Q: What is the target?

A: It is a DRBM domain-containing protein from Aspergillus terreus, possibly just one domain of it.

Q: The target's sequence is: MSAPSSSLSDYWQRELQAHCQKIGLPAPVFHIISDRRGGRTAWSSFVELKVANVSSPYWFDGEYTNNAKEAAAEAALKWLQNPSMTPTFYTGPGAPPTNNMYARNLRR

The starting design, a 77-residue minibinder, is: NDDERKKNYRKQMKSMRKFIEELLKKASPKHKKKLRKLLKILDKLEKAVKKNPEEFIKRLQRFNRKLYQVLLKISQD

The two are predicted to dock like this:
């Protein structure tokens, strides 16, 4: 099995949408979020589902909004298919991921 | 900002309530019972948003799982 390449720009978003349709959830709604600290802006996303709001595990250095949406979609779909998992749920503005998430998971 | 977090949670709960109400319109009697129970839990959860934020988050996460499990059972029937 090969991992989806960056050239498949919406692979996880399409897979999540198909799963939602299969089980009777409305289409996922993606939200772009930003966090500015010390003059630096990080970007991320969360996906709104009627059963949860799931965050991307990553914050990106730059406005890589599609990559953020892909990460949120992947996290959401993996949780829906494996309900024993514990994804990062979106808890509202001003609360980025815990621990050194910003420094450890910031991606381009 | 605690006020913005509470606003976000209330928006999320309002969206879930509307979704459950839509499911109720088409649900079988068996599933209607489960969905009405979820609405009662959601009523209690909405009151908790003002009290203990740590306990509220845990209750919300448990509710999310319970709602998903009910939806999954509906989809399998």
């Amino acid at each position: 099995m090969s991992a989806p390449s960056s050239s498949l720009s919406d692979y996880w978003q399409r897979e999540l949408q198909a799963h939602c349709q299969k089980i009777g959830l409305p289409a996922p709604v993606f939200h772009i979020i930003s966090d500015r600290r010390g003059g630096r802006t990080a970007w991320s996303s969360f996906v709104e589902l009627k059963v949860a709001n799931v965050s991307s595990p990553y914050w990106f250095d730059g406005e890589y909004t599609n990559n953020a949406k892909e990460a949120a979609a992947e996290a959401a779909l993996k949780w829906l298919q494996n309900p024993s998992m514990t994804p990062t749920f979106y808890t509202g503005p001003g609360a980025p991921p815990t621990n050194n998430m910003y420094a450890r998971n910031l991606r381009r | 900002n605690d006020d913005e977090r509470k606003k976000n949670y209330r928006k999320q709960m309002k969206s879930m309530r509307k979704f459950i109400e839509e499911l109720l319109k088409k649900a079988s009697p068996k599933h209607k019972k489960k969905l009405r129970k979820l609405l009662k839990i959601l009523d209690k959860l909405e009151k908790a948003v003002k009290k203990n934020p740590e306990e509220f988050i845990k209750r919300l996460q448990r509710f999310n799982r319970k709602l998903y499990q009910v939806l999954l059972k509906i989809s399998q029937d």

Where does it sit?

A: Its first and third helices lie against the target's helix end and loop at K22 to P26, the stretch from K50 to N53, and the region from W79 to A95. All structures and outcomes here are computed, not measured, with changes in binding reflecting how a model rates each predicted interface.

Q: What does F19Q/Y68R do? Binder F19, in helix 1, rests on target L25, P26 and K50. Binder Y68, in helix 3, lies against target I23, V51 and L80 and hydrogen-bonds to the L80 backbone.

A: It underperforms the starting design in silico by a wide margin, and the model cannot place it reliably. Polar side chains probably suit these largely nonpolar patches poorly, though the two effects cannot be separated.

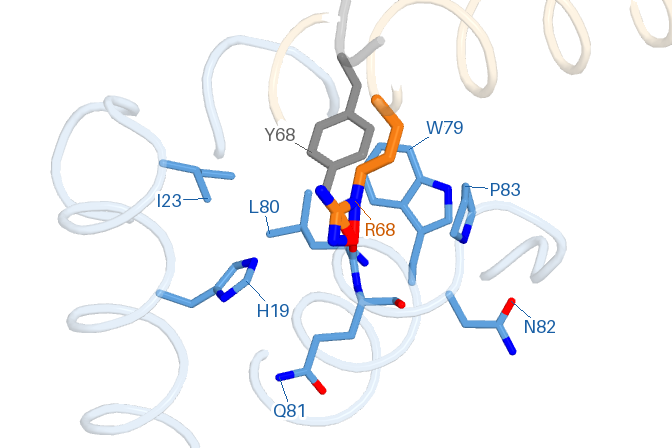
Y68R near target I23, W79, L80 and P83, with the old side chain gray, the new one orange and target residues blue. Dashes in these pictures mark polar contacts in a single prediction; some don't hold up in repeat predictions, and the text doesn't count them.

Q: And N64Q/Y68F? Binder N64, in helix 3, touches target V51 and A52, while Y68 has its bond to target L80.

A: This variant underperforms in silico. Q64 touches A52 but not V51, and F68 meets target I23, L80 and P83 without the hydrogen bond. Losing that bond or the V51 contacts may be the cost.

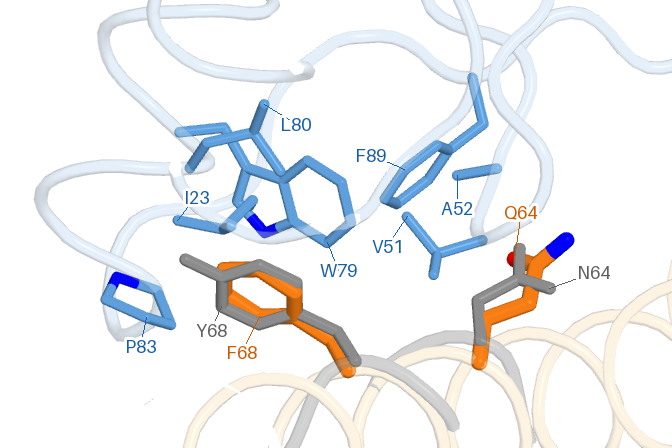
N64Q/Y68F among target I23, V51, A52, L80 and P83.

Q: What about F19L, replacing the ring that covers target L25, P26 and K50?

A: In silico it underperforms badly, with no dependable binding position. Leucine is still hydrophobic, so the patch likely needs the breadth of a flat ring.

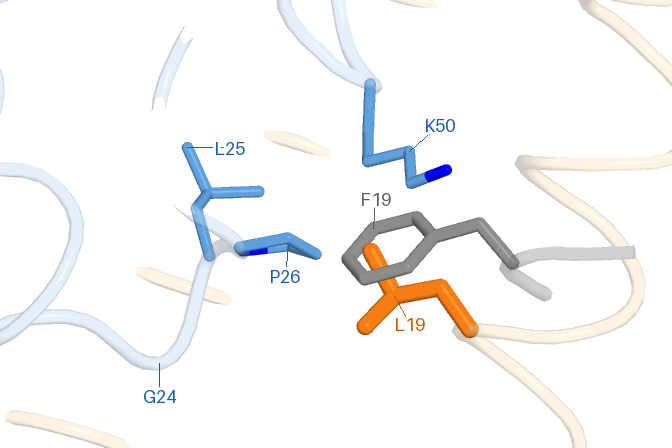
F19L beside target L25, P26 and K50.

Q: How does Q12I/S75T fare? Binder Q12, in helix 1, touches target N53, and S75, in helix 3, touches target I23.

A: It underperforms heavily in silico, and its placement is uncertain. Both new residues branch close to the backbone, which may fit these helical positions poorly, and isoleucine removes a polar group beside N53. Either could be responsible.

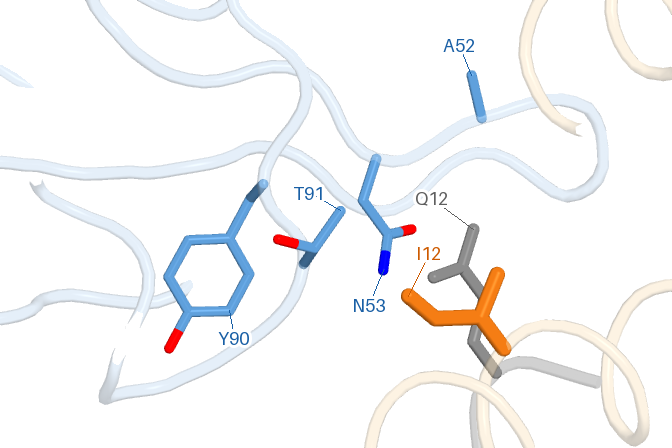
Q12I near target A52, N53, Y90 and T91.

Q: What if N64Y puts a ring where the binder's asparagine meets target V51 and A52?

A: The variant underperforms in silico. Y64 keeps those neighbors and adds target W79 and F89, but binder Q12 loses target N53. The bulk may gain local contact at the expense of helix 1's fit.

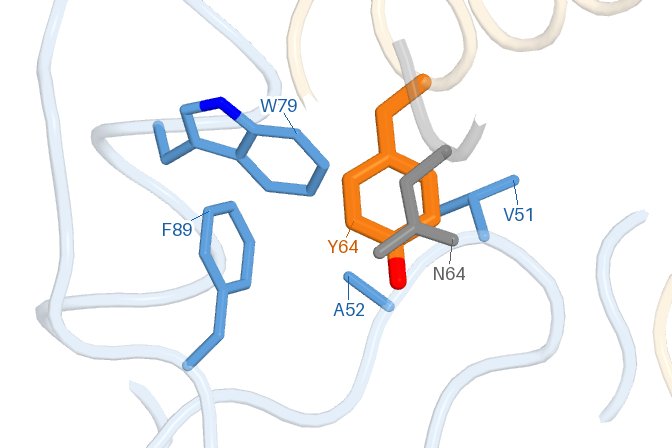
N64Y among target V51, A52, W79 and F89.

Q: And Y68F alone, removing the hydroxyl that bonds to target L80?

A: It underperforms sharply in silico, leaving no trustworthy model of the complex. In this design, a ring at 68 seems to need its polar anchor. The same mutation costs less alongside N64Q, hinting that the surroundings matter.

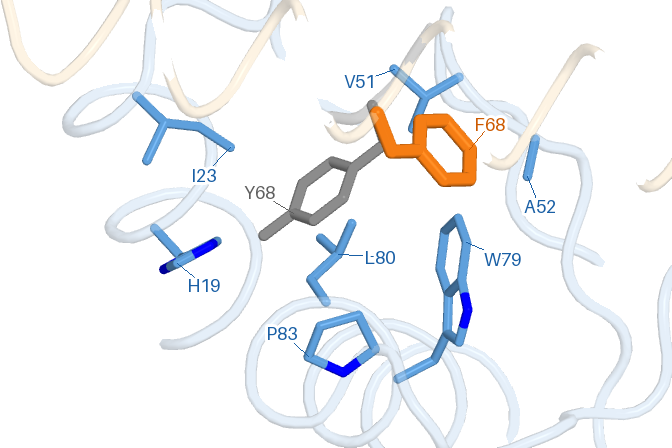
Y68F laid onto the starting design's pose, near target I23, V51 and L80.

Q: What does F19E do at the ring's spot against target L25, P26 and K50?

A: Here the design underperforms greatly in silico and finds no convincing position. Glutamate could in principle pair with K50, but that apparently cannot replace nonpolar cover for L25 and P26.

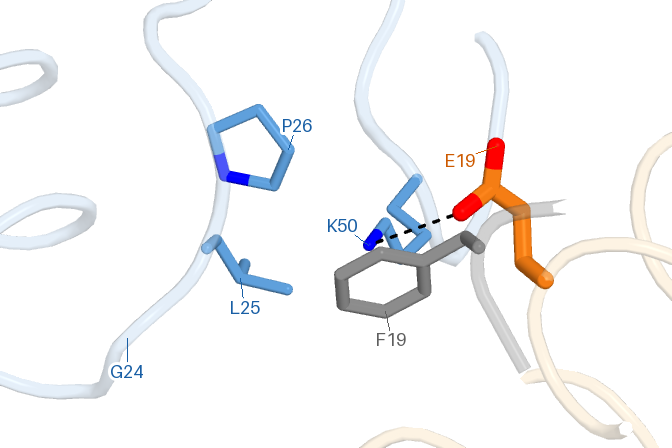
F19E beside target L25, P26 and K50.

Q: How about Q61L/N64Y? Binder Q61, in helix 3, leans on target F89, and N64 on target V51 and A52.

A: The pair underperforms in silico by a large margin. L61 keeps F89 and Y64 again reaches W79 and F89, while binder N8 and Q12 lose target G92 and N53. It does worse than N64Y alone, so leucine may add to the displacement of helix 1.

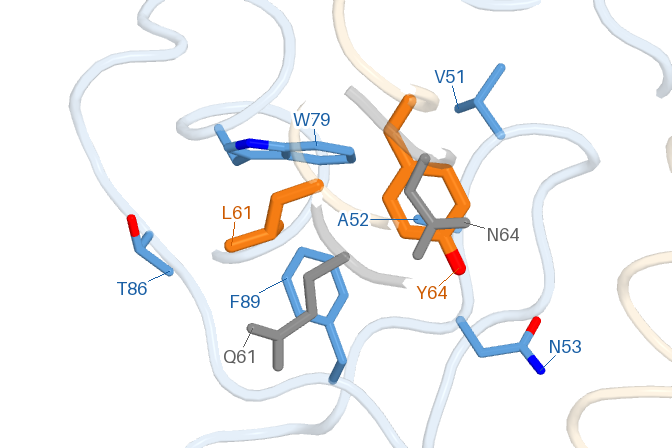
Q61L/N64Y near target V51, A52, W79 and F89.

Q: What about F19T, a small polar residue where the ring meets target L25, P26 and K50?

A: It underperforms severely in silico, with no reliable arrangement on the target. Threonine is probably too short to span the patch.

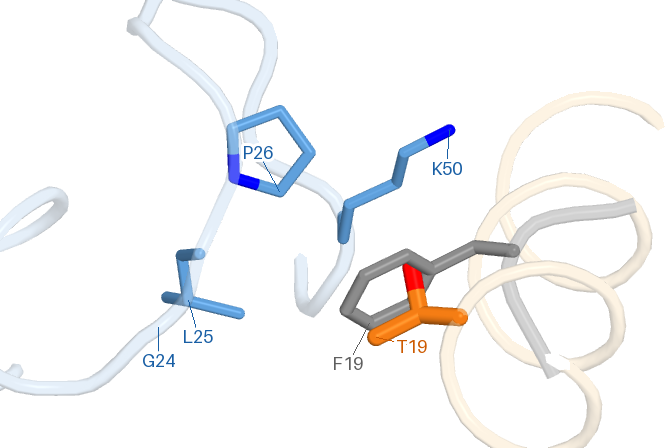
F19T beside target L25, P26 and K50.

Q: And E4Y/N64I? Binder E4, early in helix 1, only grazes target P93, and N64 contacts target V51 and A52.

A: This combination underperforms in silico. Y4 skims target T91, and I64 trades A52 for W79. Binder Q12 gains a hydrogen bond to the V51 backbone and M16 settles on V51, but target G92 and N53 lose their partners. Helix 1 seems to shift, through either mutation.

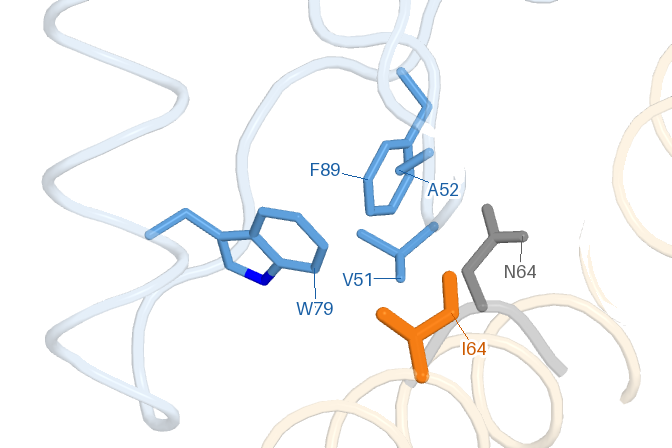
N64I among target V51, A52, W79 and F89.

Q: What does N64Q do by itself, lengthening the amide next to target V51 and A52?

A: It outperforms the starting design in silico and becomes the best design so far. Q64 retains both neighbors, and binder Y68 now reaches target P83. A longer but slender polar side chain may let helix 3 seat better.

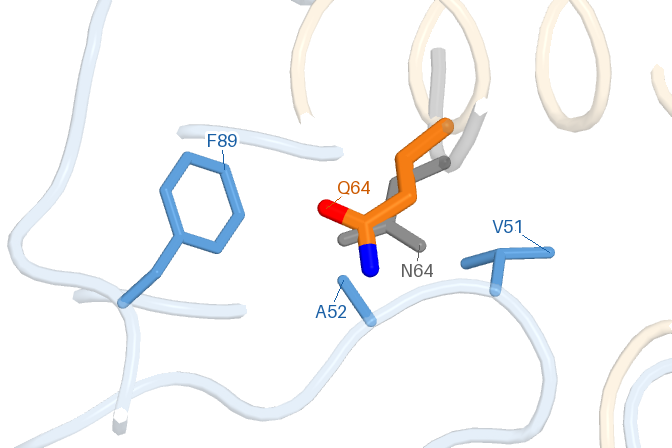
N64Q near target V51, A52 and F89.

Q: With Q64 carried forward, what about Q12A? Binder Q12 now touches target N53 and hydrogen-bonds to the backbone of target Y90.

A: In silico, it greatly underperforms the best design so far. A12 makes no lasting contact, suggesting that this position needs enough length to reach the target.

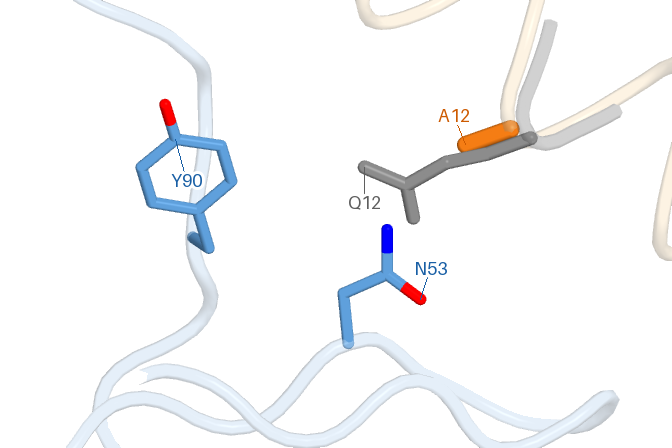
Q12A near target N53 and Y90.

Q: How does M16K fare? Binder M16, in helix 1, only brushes target K50 and V51.

A: The variant outperforms in silico, so K16 joins Q64 in the best design so far. K16 lightly touches target K50, V51 and A52, and binder Y68 regains contact with V51. Lysine may suit a partly exposed rim better than methionine, but the contacts explain little.

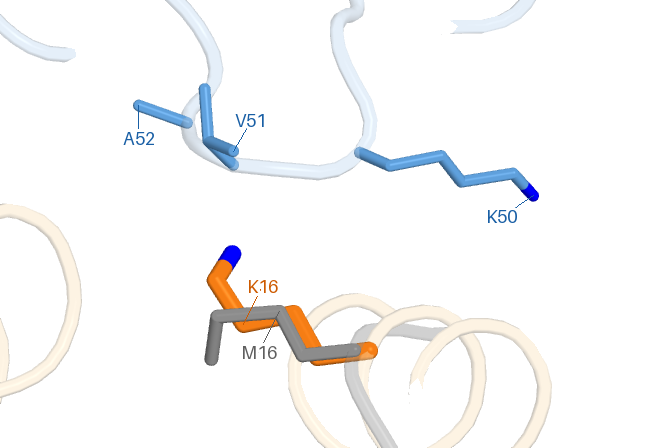
M16K beside target K50, V51 and A52.

Q: And L72F, where the binder's helix 3 has only faint contact with target I23?

A: It underperforms in silico. F72 gets no better hold on I23, and binder Q12 loses its bond to target Y90. The ring seems to add bulk without useful packing.

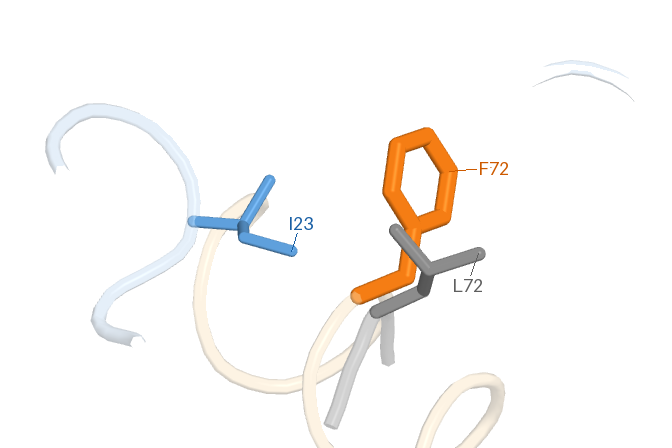
L72F beside target I23.

Q: What about Y68L/Q69L? Binder Y68 now lies against target I23, V51, L80 and P83, hydrogen-bonding to target H19 and the L80 backbone. Binder Q69 just grazes P83.

A: Together they outperform the best design so far in silico, and both are carried forward. L68 nestles against target W79, L80 and P83, L69 rests on P83, and binder R65 gains a hydrogen bond to the P83 backbone. Y68's bonds disappear, as does Q12's to target Y90. Tighter packing around the proline probably compensates, so tyrosine is not essential, though neither leucine can be credited alone.

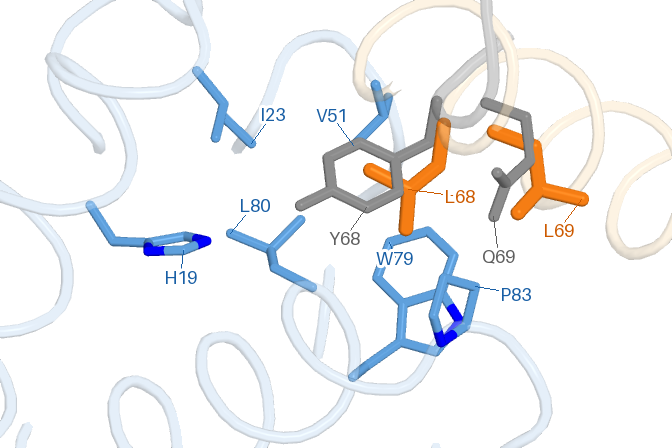
Y68L/Q69L near target I23, W79, L80 and P83.

Q: What does K16Y/F19L do? Binder K16 now rests on target V51, and F19 still covers target L25, P26 and K50.

A: It underperforms by a long way in silico. Y16 touches V51 and bonds to its backbone, but L19 keeps only K50. Binder L72 picks up target P83, while N8 and L71 lose target G92 and I23. Given the result of F19L alone, uncovering L25 and P26 is the likely problem.

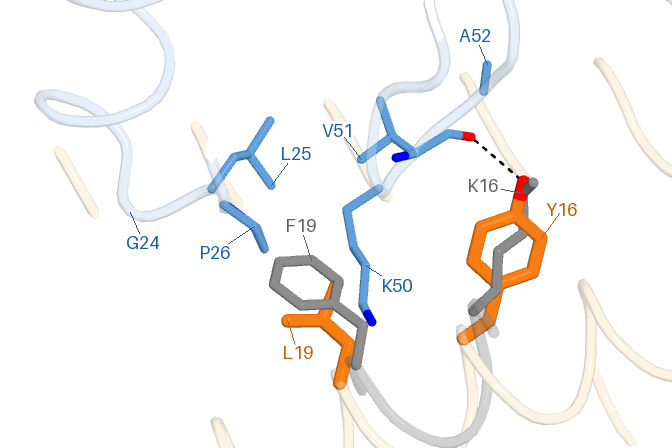
K16Y/F19L near target L25, P26, K50 and V51.

Q: And Q64L/R65H? Binder Q64 touches target V51 and A52, while R65 lies on target P83 and bonds to its backbone.

A: This variant underperforms steeply in silico. H65 preserves the P83 interactions, but L64 swaps V51 for target F89. Binder S15 loses its hydrogen bond to target K50, and F19 and L71 lose target L25 and I23. Leucine may pull the binder toward F89, although histidine could contribute.

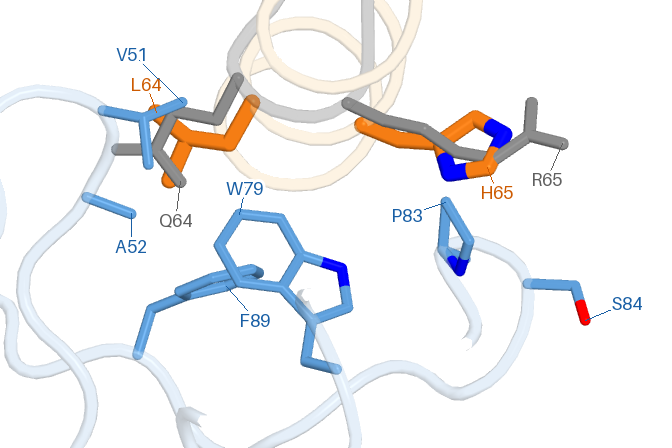
Q64L/R65H near target V51, A52, P83 and F89.

Q: What if Q61F sets a ring where the binder's glutamine meets target F89?

A: It performs about level with the best design so far in silico and is not kept. F61 touches the same residue, and pairing the rings brings no evident gain.

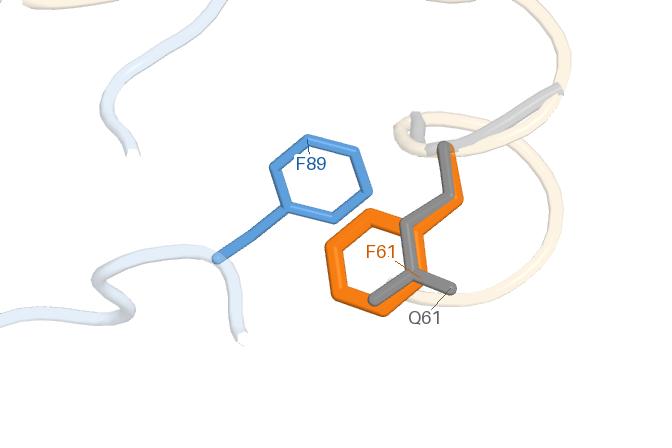
Q61F beside target F89.

Q: How about R65E/L72A? Binder R65 has its bond to target P83, and L72 now sits against target I23.

A: The pair underperforms in silico. E65 still touches P83 but loses the hydrogen bond, as expected if a donor is needed for the backbone carbonyl. A72 no longer holds any contact. Either loss could matter.

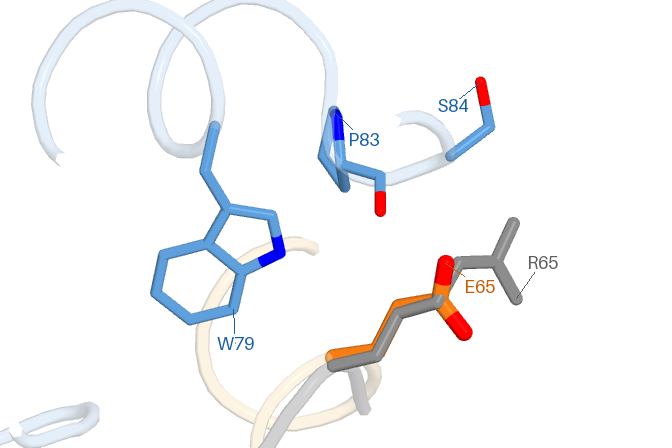
R65E near target W79, P83 and S84.

Q: Which design is best overall?

A: The one carrying M16K/N64Q/Y68L/Q69L. It far outperforms the starting design in silico, with a confidently predicted interface.

Its sequence is: NDDERKKNYRKQMKSKRKFIEELLKKASPKHKKKLRKLLKILDKLEKAVKKNPEEFIKRLQRFQRKLLLVLLKISQD

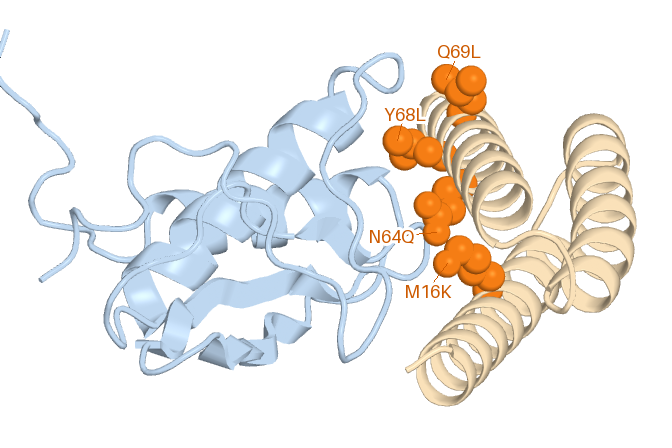
The final complex, with the target pale blue, the binder pale orange and side chains that differ from the start as orange spheres.

Q: What does this target want from a binder?

A: On helix 1, the predictions favor phenylalanine at binder position 19, covering target L25, P26 and K50, and glutamine at 12, reaching target N53. Lysine is preferred to methionine at 16, beside target V51. Binder S15 bonds to target K50, though its role is untested.

On helix 3, they favor glutamine at 64 against target V51 and A52, and leucines together at 68 and 69 on the target's W79, L80 and P83 patch. Arginine at 65 supplies a hydrogen bond to the P83 backbone, and leucine at 72 meets target I23. Position 61 accepts glutamine or phenylalanine.

They argue against smaller or polar replacements for binder F19, shortening Q12, and phenylalanine at 68 or 72. Variants with bulky or hydrophobic residues at 64 also fare poorly, often gaining contacts nearby while losing others on helix 1. Predicted binding is best when both helices stay seated.